Side-chain replacements in a minibinder against an M48 family peptidase

The target was an M48 family peptidase from unclassified Candidatus Bathyarchaeota, possibly a single domain of the protein.

Target sequence: MRIKNTSRYPNSDILRLVKFASKGTNSERVEMHVKNSKWAFAGRAWHDVGNSSIIKVDEQIDDLIVIRIGSPDKFPMTFKYPGLKRAPKYTVNNWKEAIVSLTAHELYHIKQRRTRKRASEIRAEIWAMKKLREYREIF

Starting binder sequence: MRYIVVVKKLEELLRRLGADSPFRREEAEDLLKDIVDFLSKDAGDRYRVSATLVDDDGDLYVIITFEER

The predicted pose of the binder on its target:
Amino acid sequence: MRIKNTSRYPNSDILRLVKFASKGTNSERVEMHVKNSKWAFAGRAWHDVGNSSIIKVDEQIDDLIVIRIGSPDKFPMTFKYPGLKRAPKYTVNNWKEAIVSLTAHELYHIKQRRTRKRASEIRAEIWAMKKLREYREIF
Amino acid sequence: MRYIVVVKKLEELLRRLGADSPFRREEAEDLLKDIVDFLSKDAGDRYRVSATLVDDDGDLYVIITFEER
């Protein structure tokens, strides 16, 4: 996975966190951009970008993840996806946890897309919670 | 001075760009920034790209302006 960081957070920490969070999912032909947000955090996968006339990446990249992380004062944050009754509720304590959970969530969406499965926010959130729990057990 | 103005539903634009997952309204501004970043790189030195969100009866629209440099 190629990583481009323009956020306020250190490259070396982001690289380690992304490497941890990507275990158990395929991150080949994926590029990730890490940026700042005015609020807590958000992430999105942009699929099939190698054929895009607008999103410019190397021809070797199939999917782009963009993650935006808020300043430290935005944490901790507890959230649940609005409008998804069965989505898990969880707390993200700091920016490192945001990197782990967002990376896991978006890579799960890429897995769903590449295996021709229906996109499911609930399953992606459950996977993200699992990776976040694993992170907390080690750090 | 030349201007090109494009108006699209945000949901439709995201779908065309390969990002058709549901979005929260709170993330719409960040999505717009990413779209403007993509368009700005594509426009190069020819255009300055800016965009605004407009809420019209519960639908979010993007107004994108390409200003010739």

All structures and binding outcomes described here were computed by structure prediction, not measured.

Trial 1. The predicted effect of Leu17Tyr/Glu26Val was much weaker binding than the starting design, the initial reference. Leu17, in the binder's first helix, had rested against target Trp46 and Ile54, while Glu26, in the second helix, made a backbone hydrogen bond to target Trp39. The variant could not be placed reliably. Tyrosine may have crowded the leucine's hydrophobic site, but neither replacement was tested alone.

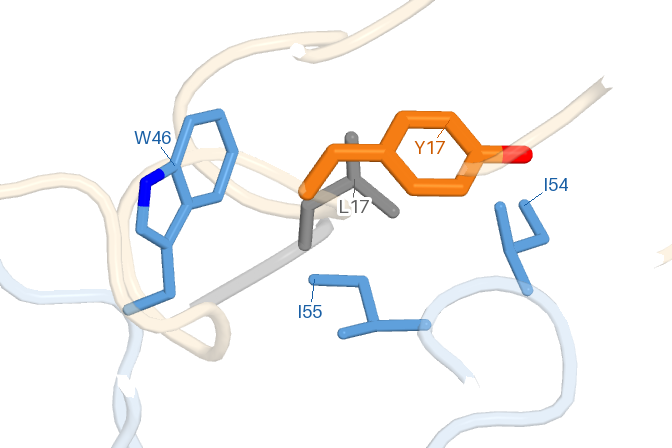
Leu17Tyr overlaid on the reference pose near target Trp46, Ile54 and Ile55, with the old side chain gray, the new one orange and target residues blue. Each close-up shows one of several predicted models, with close polar atoms joined by dashes; the text goes by what most predictions agree on, which may be fewer bonds.

Trial 2. The Ala19Glu/Arg24Tyr variant fell far short of the reference in predicted binding. In the binder's loop, Ala19 had nestled against target Arg44 and Trp46, its backbone hydrogen-bonded to Arg44, and Arg24 had touched target Tyr81 and Pro82. No dependable pose emerged. Glutamate might complement the target's arginine, but the alanine's site may have lacked room for it.

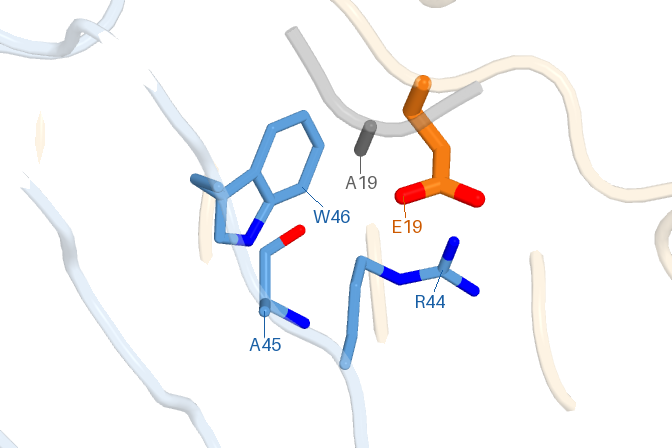
Ala19Glu beside target Arg44, Ala45 and Trp46.

Trial 3. The computed outcome for Asp30Phe/Leu39Ile was a large loss against the reference. In the binder's second helix, Asp30 had hydrogen-bonded to target Ser37 and Trp39, and Leu39 had contacted target Ile54. The variant's position was uncertain. Phenylalanine cannot make the aspartate's hydrogen bonds, a plausible cause, although the isoleucine may also have contributed.

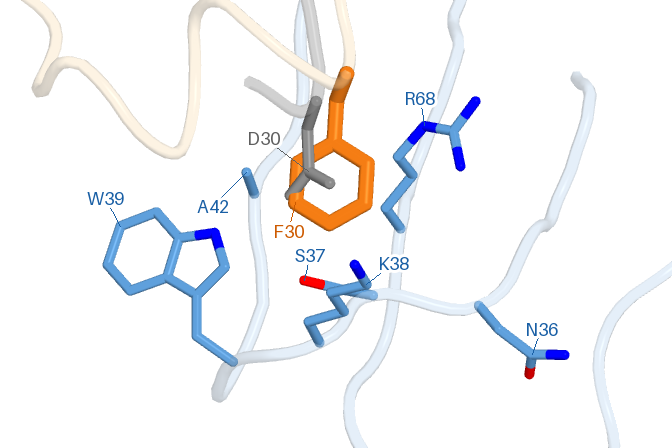
Asp30Phe overlaid on the reference pose near target Ser37, Trp39 and Arg68.

Trial 4. The model indicated that Pro22Tyr/Asp34Asn greatly weakened the interface. Binder loop residue Pro22 had lain against target Glu121 and bonded through its backbone to target Arg44. Asp34, in the second helix, had formed salt bridges with target Lys35 and Arg68, which neutral asparagine cannot do. With no trustworthy pose, the two effects could not be separated.

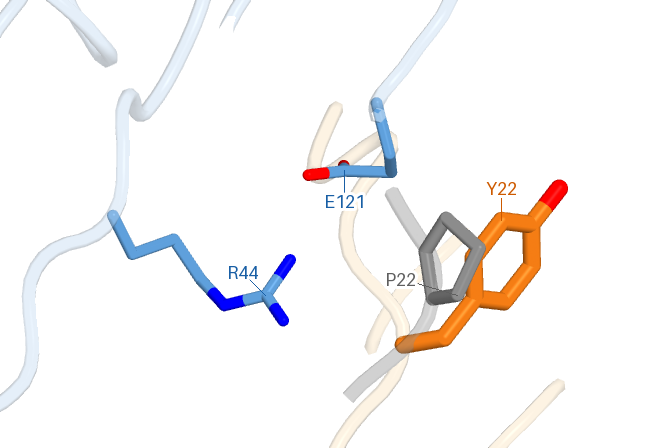
Pro22Tyr overlaid on the reference pose near target Arg44 and Glu121.

Trial 5. After Asp34Thr/Asp59Glu, predicted affinity was far lower, and the complex was poorly defined. Threonine removed the binder charge facing target Lys35 and Arg68, whereas Asp59, in the binder's third strand, had made no lasting target contact. The lost charge may have mattered in this design, though an indirect effect of Glu59 was not excluded.

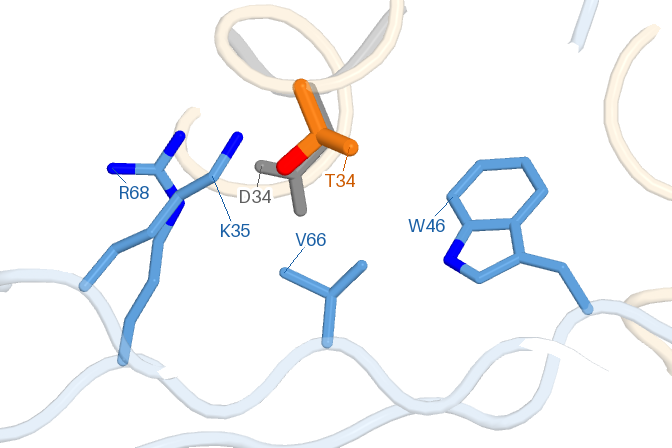
Asp34Thr overlaid on the reference pose near target Lys35, Trp46, Val66 and Arg68.

Trial 6. The expected effect of Asp37Glu/Asp42Ala was stronger binding. In the binder's second helix, Glu37 preserved the salt bridges to target Lys35 and Arg68, while Ala42 gave up a salt bridge to target Lys56 and settled against target Ile54. Glutamate's longer reach or alanine's nonpolar contact could have helped, and both favor a helix more than aspartate does. The variant became the reference.

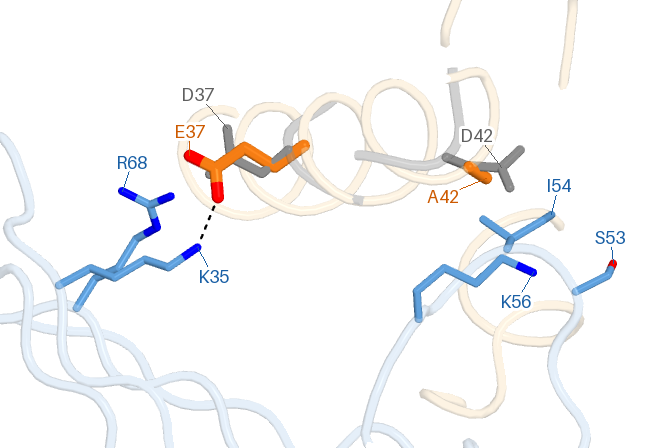
Asp42Ala and Asp37Glu with target Lys35, Ile54, Lys56 and Arg68.

Trial 7. Pro22Asp/Phe38Met underperformed the reference by a wide margin in modelled binding and gave no reliable pose. Binder Phe38 had covered a hydrophobic patch formed by target Trp46, Ile55 and Leu64, which flexible methionine may have filled less well. Aspartate at binder position 22 also risked repulsion from target Glu121, the proline's neighbor.

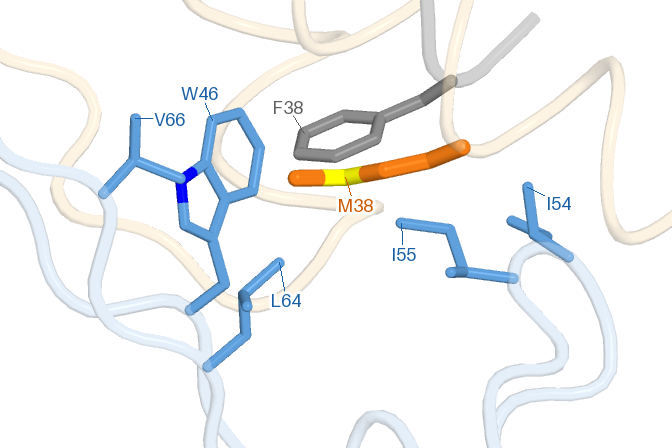
Phe38Met among target Trp46, Ile55, Leu64 and Val66.

Trial 8. For Ala19Lys/Glu37Asp, the predicted result was a large loss, with the binder's placement unresolved. Lysine put a long, positive side chain where binder Ala19 had met target Arg44 and Trp46, and aspartate shortened the acid facing target Lys35 and Arg68. Variants with either charge at position 19 had now fared badly, suggesting a size limit, though both carried a second replacement.

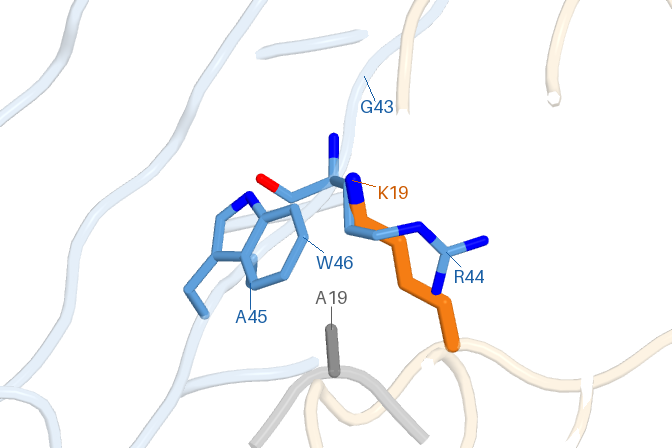
Ala19Lys overlaid on the reference pose near target Arg44 and Trp46.

Trial 9. According to the model, Asp34Thr/Phe38Leu severely weakened the interface. The pair removed both the binder acid paired with target Lys35 and Arg68 and the aromatic ring over target Trp46, Ile55 and Leu64. No convincing pose was found. Altering adjacent helical turns together may have left too little to hold the helix in place.

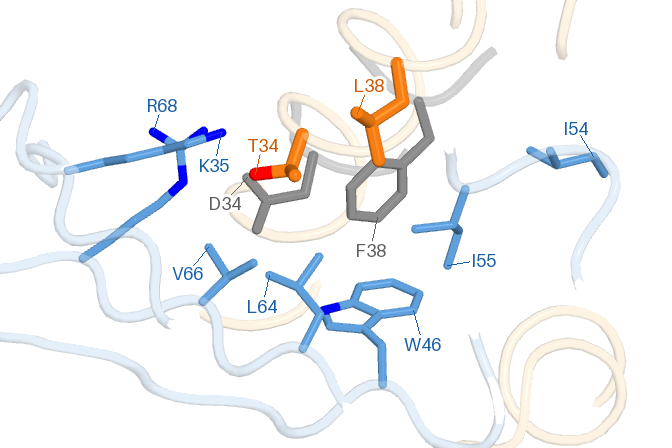
Phe38Leu and Asp34Thr overlaid on the reference pose near target Lys35, Trp46, Leu64 and Arg68.

Trial 10. With Leu14Phe, computed affinity was lower. Leu14, in the binder's first helix, had touched target Arg44 and Trp46, but phenylalanine reached only Trp46. Binder Glu27 gained contact with target Ala42, while binder Ala19 and Glu26 lost their backbone hydrogen bonds to target Arg44 and Trp39, respectively. The larger ring probably nudged the binder out of its fit.

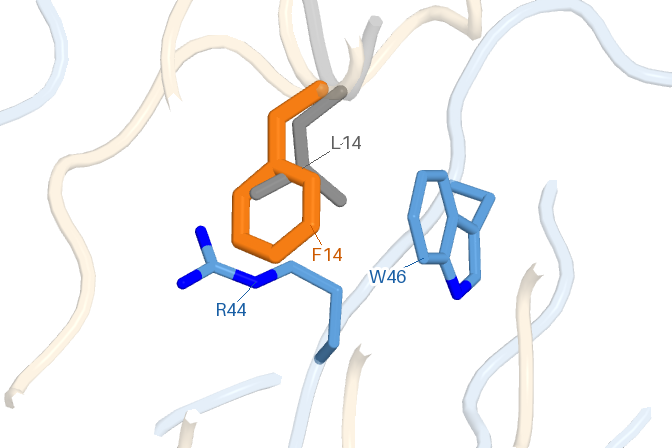
Leu14Phe beside target Arg44 and Trp46.

Trial 11. The predicted effect of Phe38Leu/Leu39Phe was weaker binding. Binder Leu38 retained target Trp46 and Ile55 but missed Leu64, and binder Phe39 met target Ile54 just as leucine had. Binder Asp30 traded its hydrogen bond to target Ser37 for a salt bridge to target Arg68. Moving the ring one position along apparently did not make up for the poorer coverage of the patch.

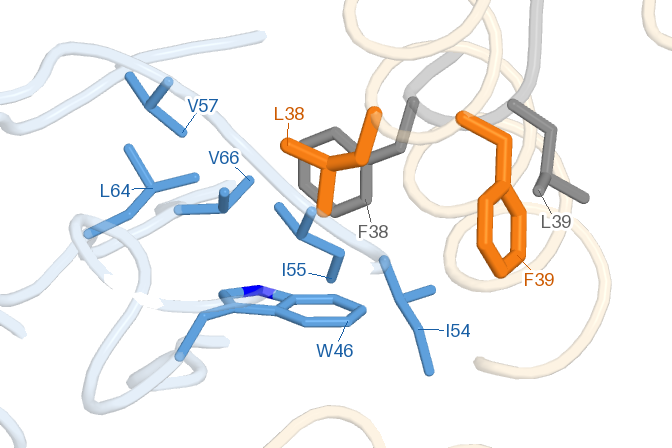
Phe38Leu and Leu39Phe with target Trp46, Ile54, Ile55 and Leu64.

Trial 12. The Phe38Met variant trailed the reference in predicted binding. Like leucine, methionine kept target Trp46 and Ile55 but lost Leu64. More distant contacts also lapsed, including the salt bridge from binder Glu27 to target Arg44. This single replacement isolated the value of the phenylalanine, whose ring seemed to span the patch and steady the binder.

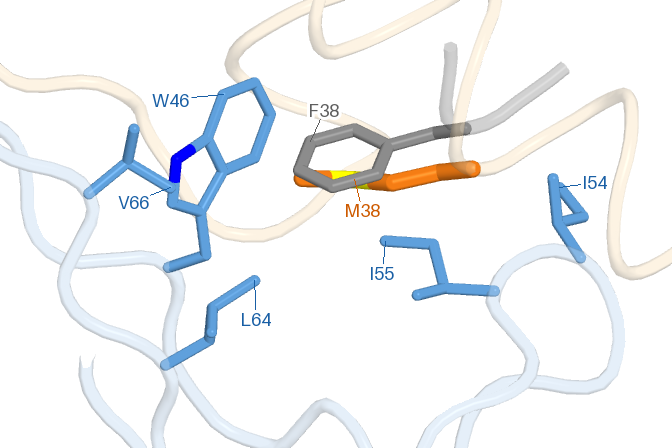
Phe38Met with target Trp46, Ile54, Ile55 and Leu64.

Trial 13. The modelled outcome for Pro22Tyr was a gain. Tyrosine kept the backbone bond to target Arg44 and the contact with target Glu121, lay against target Tyr81 and Leu84, and hydrogen-bonded to the backbone of target Pro82. The binder loop rearranged, with Asp20 bonding to target Arg44 in place of Ala19 and Ser21. The ring's added reach likely explained the gain, which suggested that tyrosine was not the main problem in trial 4. This variant became the reference.

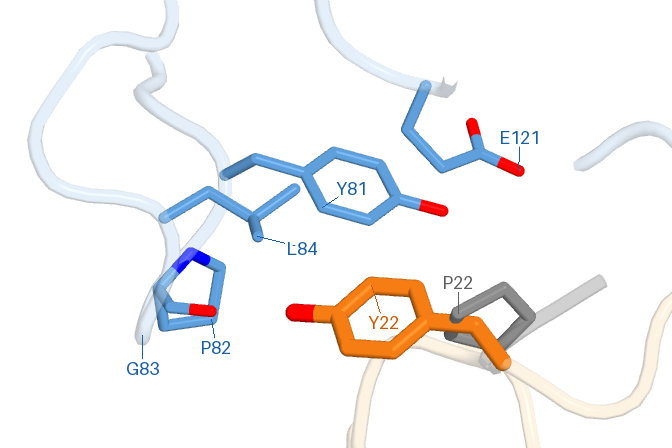
Pro22Tyr among target Tyr81, Pro82, Leu84 and Glu121.

Trial 14. In the model, Lys33Tyr/Phe38His weakened the interface. Lys33, in the binder's second helix, had sat against the like-charged target Arg68; tyrosine removed that charge but only grazed target Lys38 and Arg68. Binder His38, smaller and more polar than phenylalanine, lost target Leu64. That shortfall, shared with leucine and methionine, was the likelier cause.

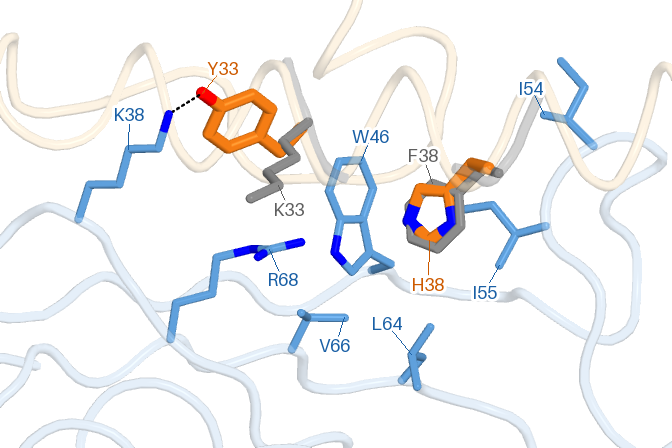
Phe38His and Lys33Tyr with target Lys38, Trp46, Leu64 and Arg68.

Trial 15. After Glu29Pro/Lys33Glu, predicted affinity was higher. Binder Glu33 formed salt bridges with target Lys38 and Arg68, turning a likely repulsion into an attraction. Binder Glu29 had only brushed target Trp39, and Pro29 made no persistent contact in this model. The charge reversal was the more evident explanation, although proline may have stiffened the early part of the helix. Both were carried into the new reference.

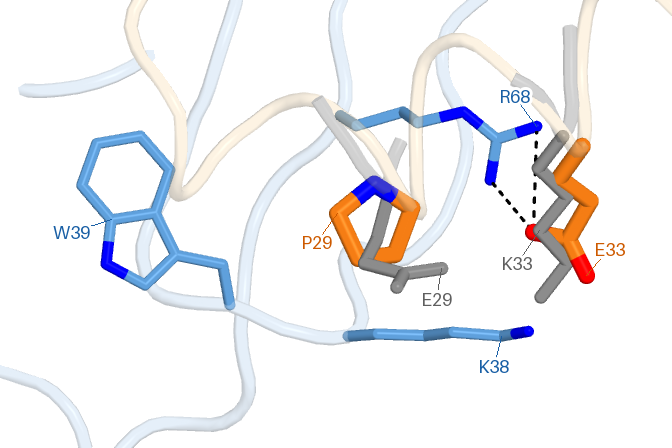
Lys33Glu and Glu29Pro near target Lys38, Trp39 and Arg68.

Trial 16. The expected effect of Tyr22Trp was that binding became neither stronger nor weaker. Tryptophan kept the backbone bond to target Arg44 and leaned on target Pro82 instead of Glu121. Either large aromatic residue appeared to suit this binder position, implying that the tyrosine hydroxyl was dispensable. The reference kept Tyr22.

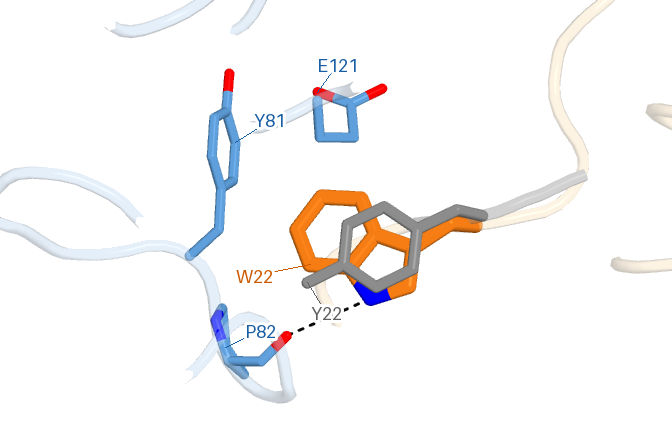
Tyr22Trp beside target Tyr81, Pro82 and Glu121.

Trial 17. The Tyr3Arg/Asp34Thr variant outperformed the reference in computed binding. Binder Thr34 gave up the salt bridges to target Lys35 and Arg68, but hydrogen-bonded to Arg68 and fitted against target Trp46 and Val66. Threonine had accompanied large losses in trials 5 and 9; here Phe38 was intact, and Glu33 and Glu37 together may have made the acid at position 34 unnecessary. Position 3, in the binder's first strand, stayed clear of the target, so contacts did not explain any contribution from it. The variant became the reference.

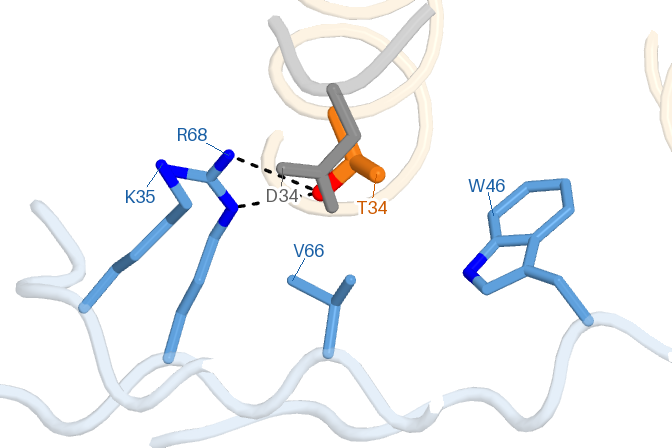
Asp34Thr among target Lys35, Trp46, Val66 and Arg68.

Trial 18. Against the reference, the predicted outcome for Arg24Lys/Ala42Arg was a loss. Binder Arg24 had hydrogen-bonded to the backbone of target Lys80, and the shorter lysine held no regular contact. Binder Arg42 exchanged alanine's nonpolar contact with target Ile54 for a hydrogen bond to the backbone of target Ser53. Either change could have been responsible.

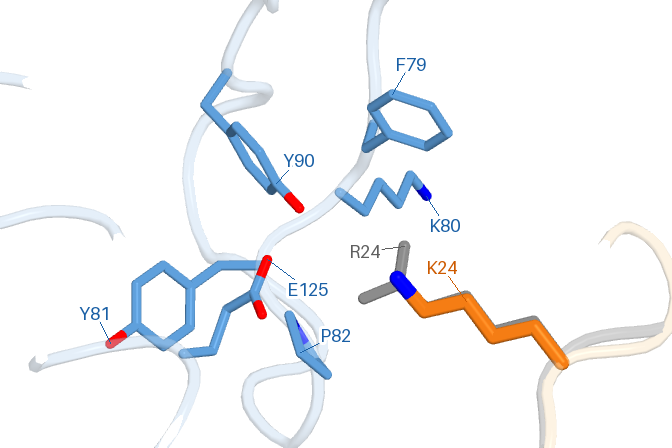
Arg24Lys near target Phe79, Lys80, Tyr81 and Pro82.

The best design was that of trial 17, carrying Tyr3Arg/Pro22Tyr/Glu29Pro/Lys33Glu/Asp34Thr/Asp37Glu/Ala42 in place of Asp42. It was predicted to bind far better than the starting design, with a confidently modelled interface.

Final binder sequence: MRRIVVVKKLEELLRRLGADSYFRREEAPDLLETIVEFLSKAAGDRYRVSATLVDDDGDLYVIITFEER

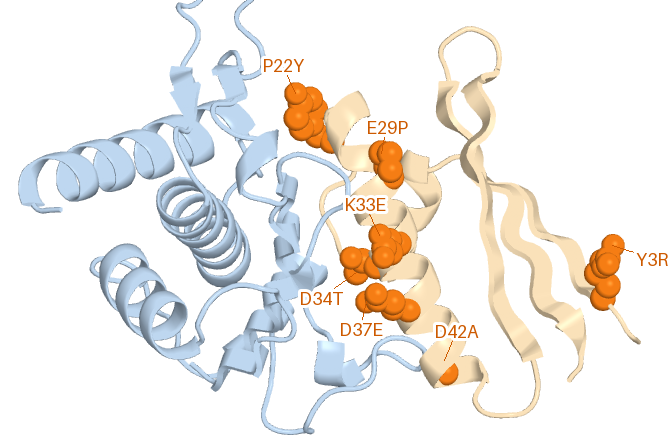
The final complex, with the target pale blue, the binder pale orange and the side chains that differ from the start shown as orange spheres.

The predictions favored a close hydrophobic fit around target Trp46, Ile54, Ile55 and Leu64. The binder supplied it with Phe38, supported by Leu14, Leu17, Ala19, Ile35, Leu39 and Ala42. Single replacements argued against methionine at position 38 and a ring at 14. Paired ones cautioned against leucine or histidine at 38, tyrosine at 17 and long charged side chains at 19 or 42.

Beside this patch, the basic surface around target Lys35 and Arg68 favored glutamates at binder positions 33 and 37, with Asp30 hydrogen-bonding to target Ser37. Threonine at 34 bridged the polar and nonpolar surfaces, but was part of a gain only with both glutamates, Phe38 and Arg3 present. Target Arg44 was held by the binder loop's backbone and by Glu27. In that loop, the predictions favored tyrosine or tryptophan at 22 and, less certainly, arginine at 24 to reach the backbone of target Lys80. They suggested avoiding side chains that put like charges together, such as lysine at 33 facing target Arg68 or aspartate at 22 near target Glu121.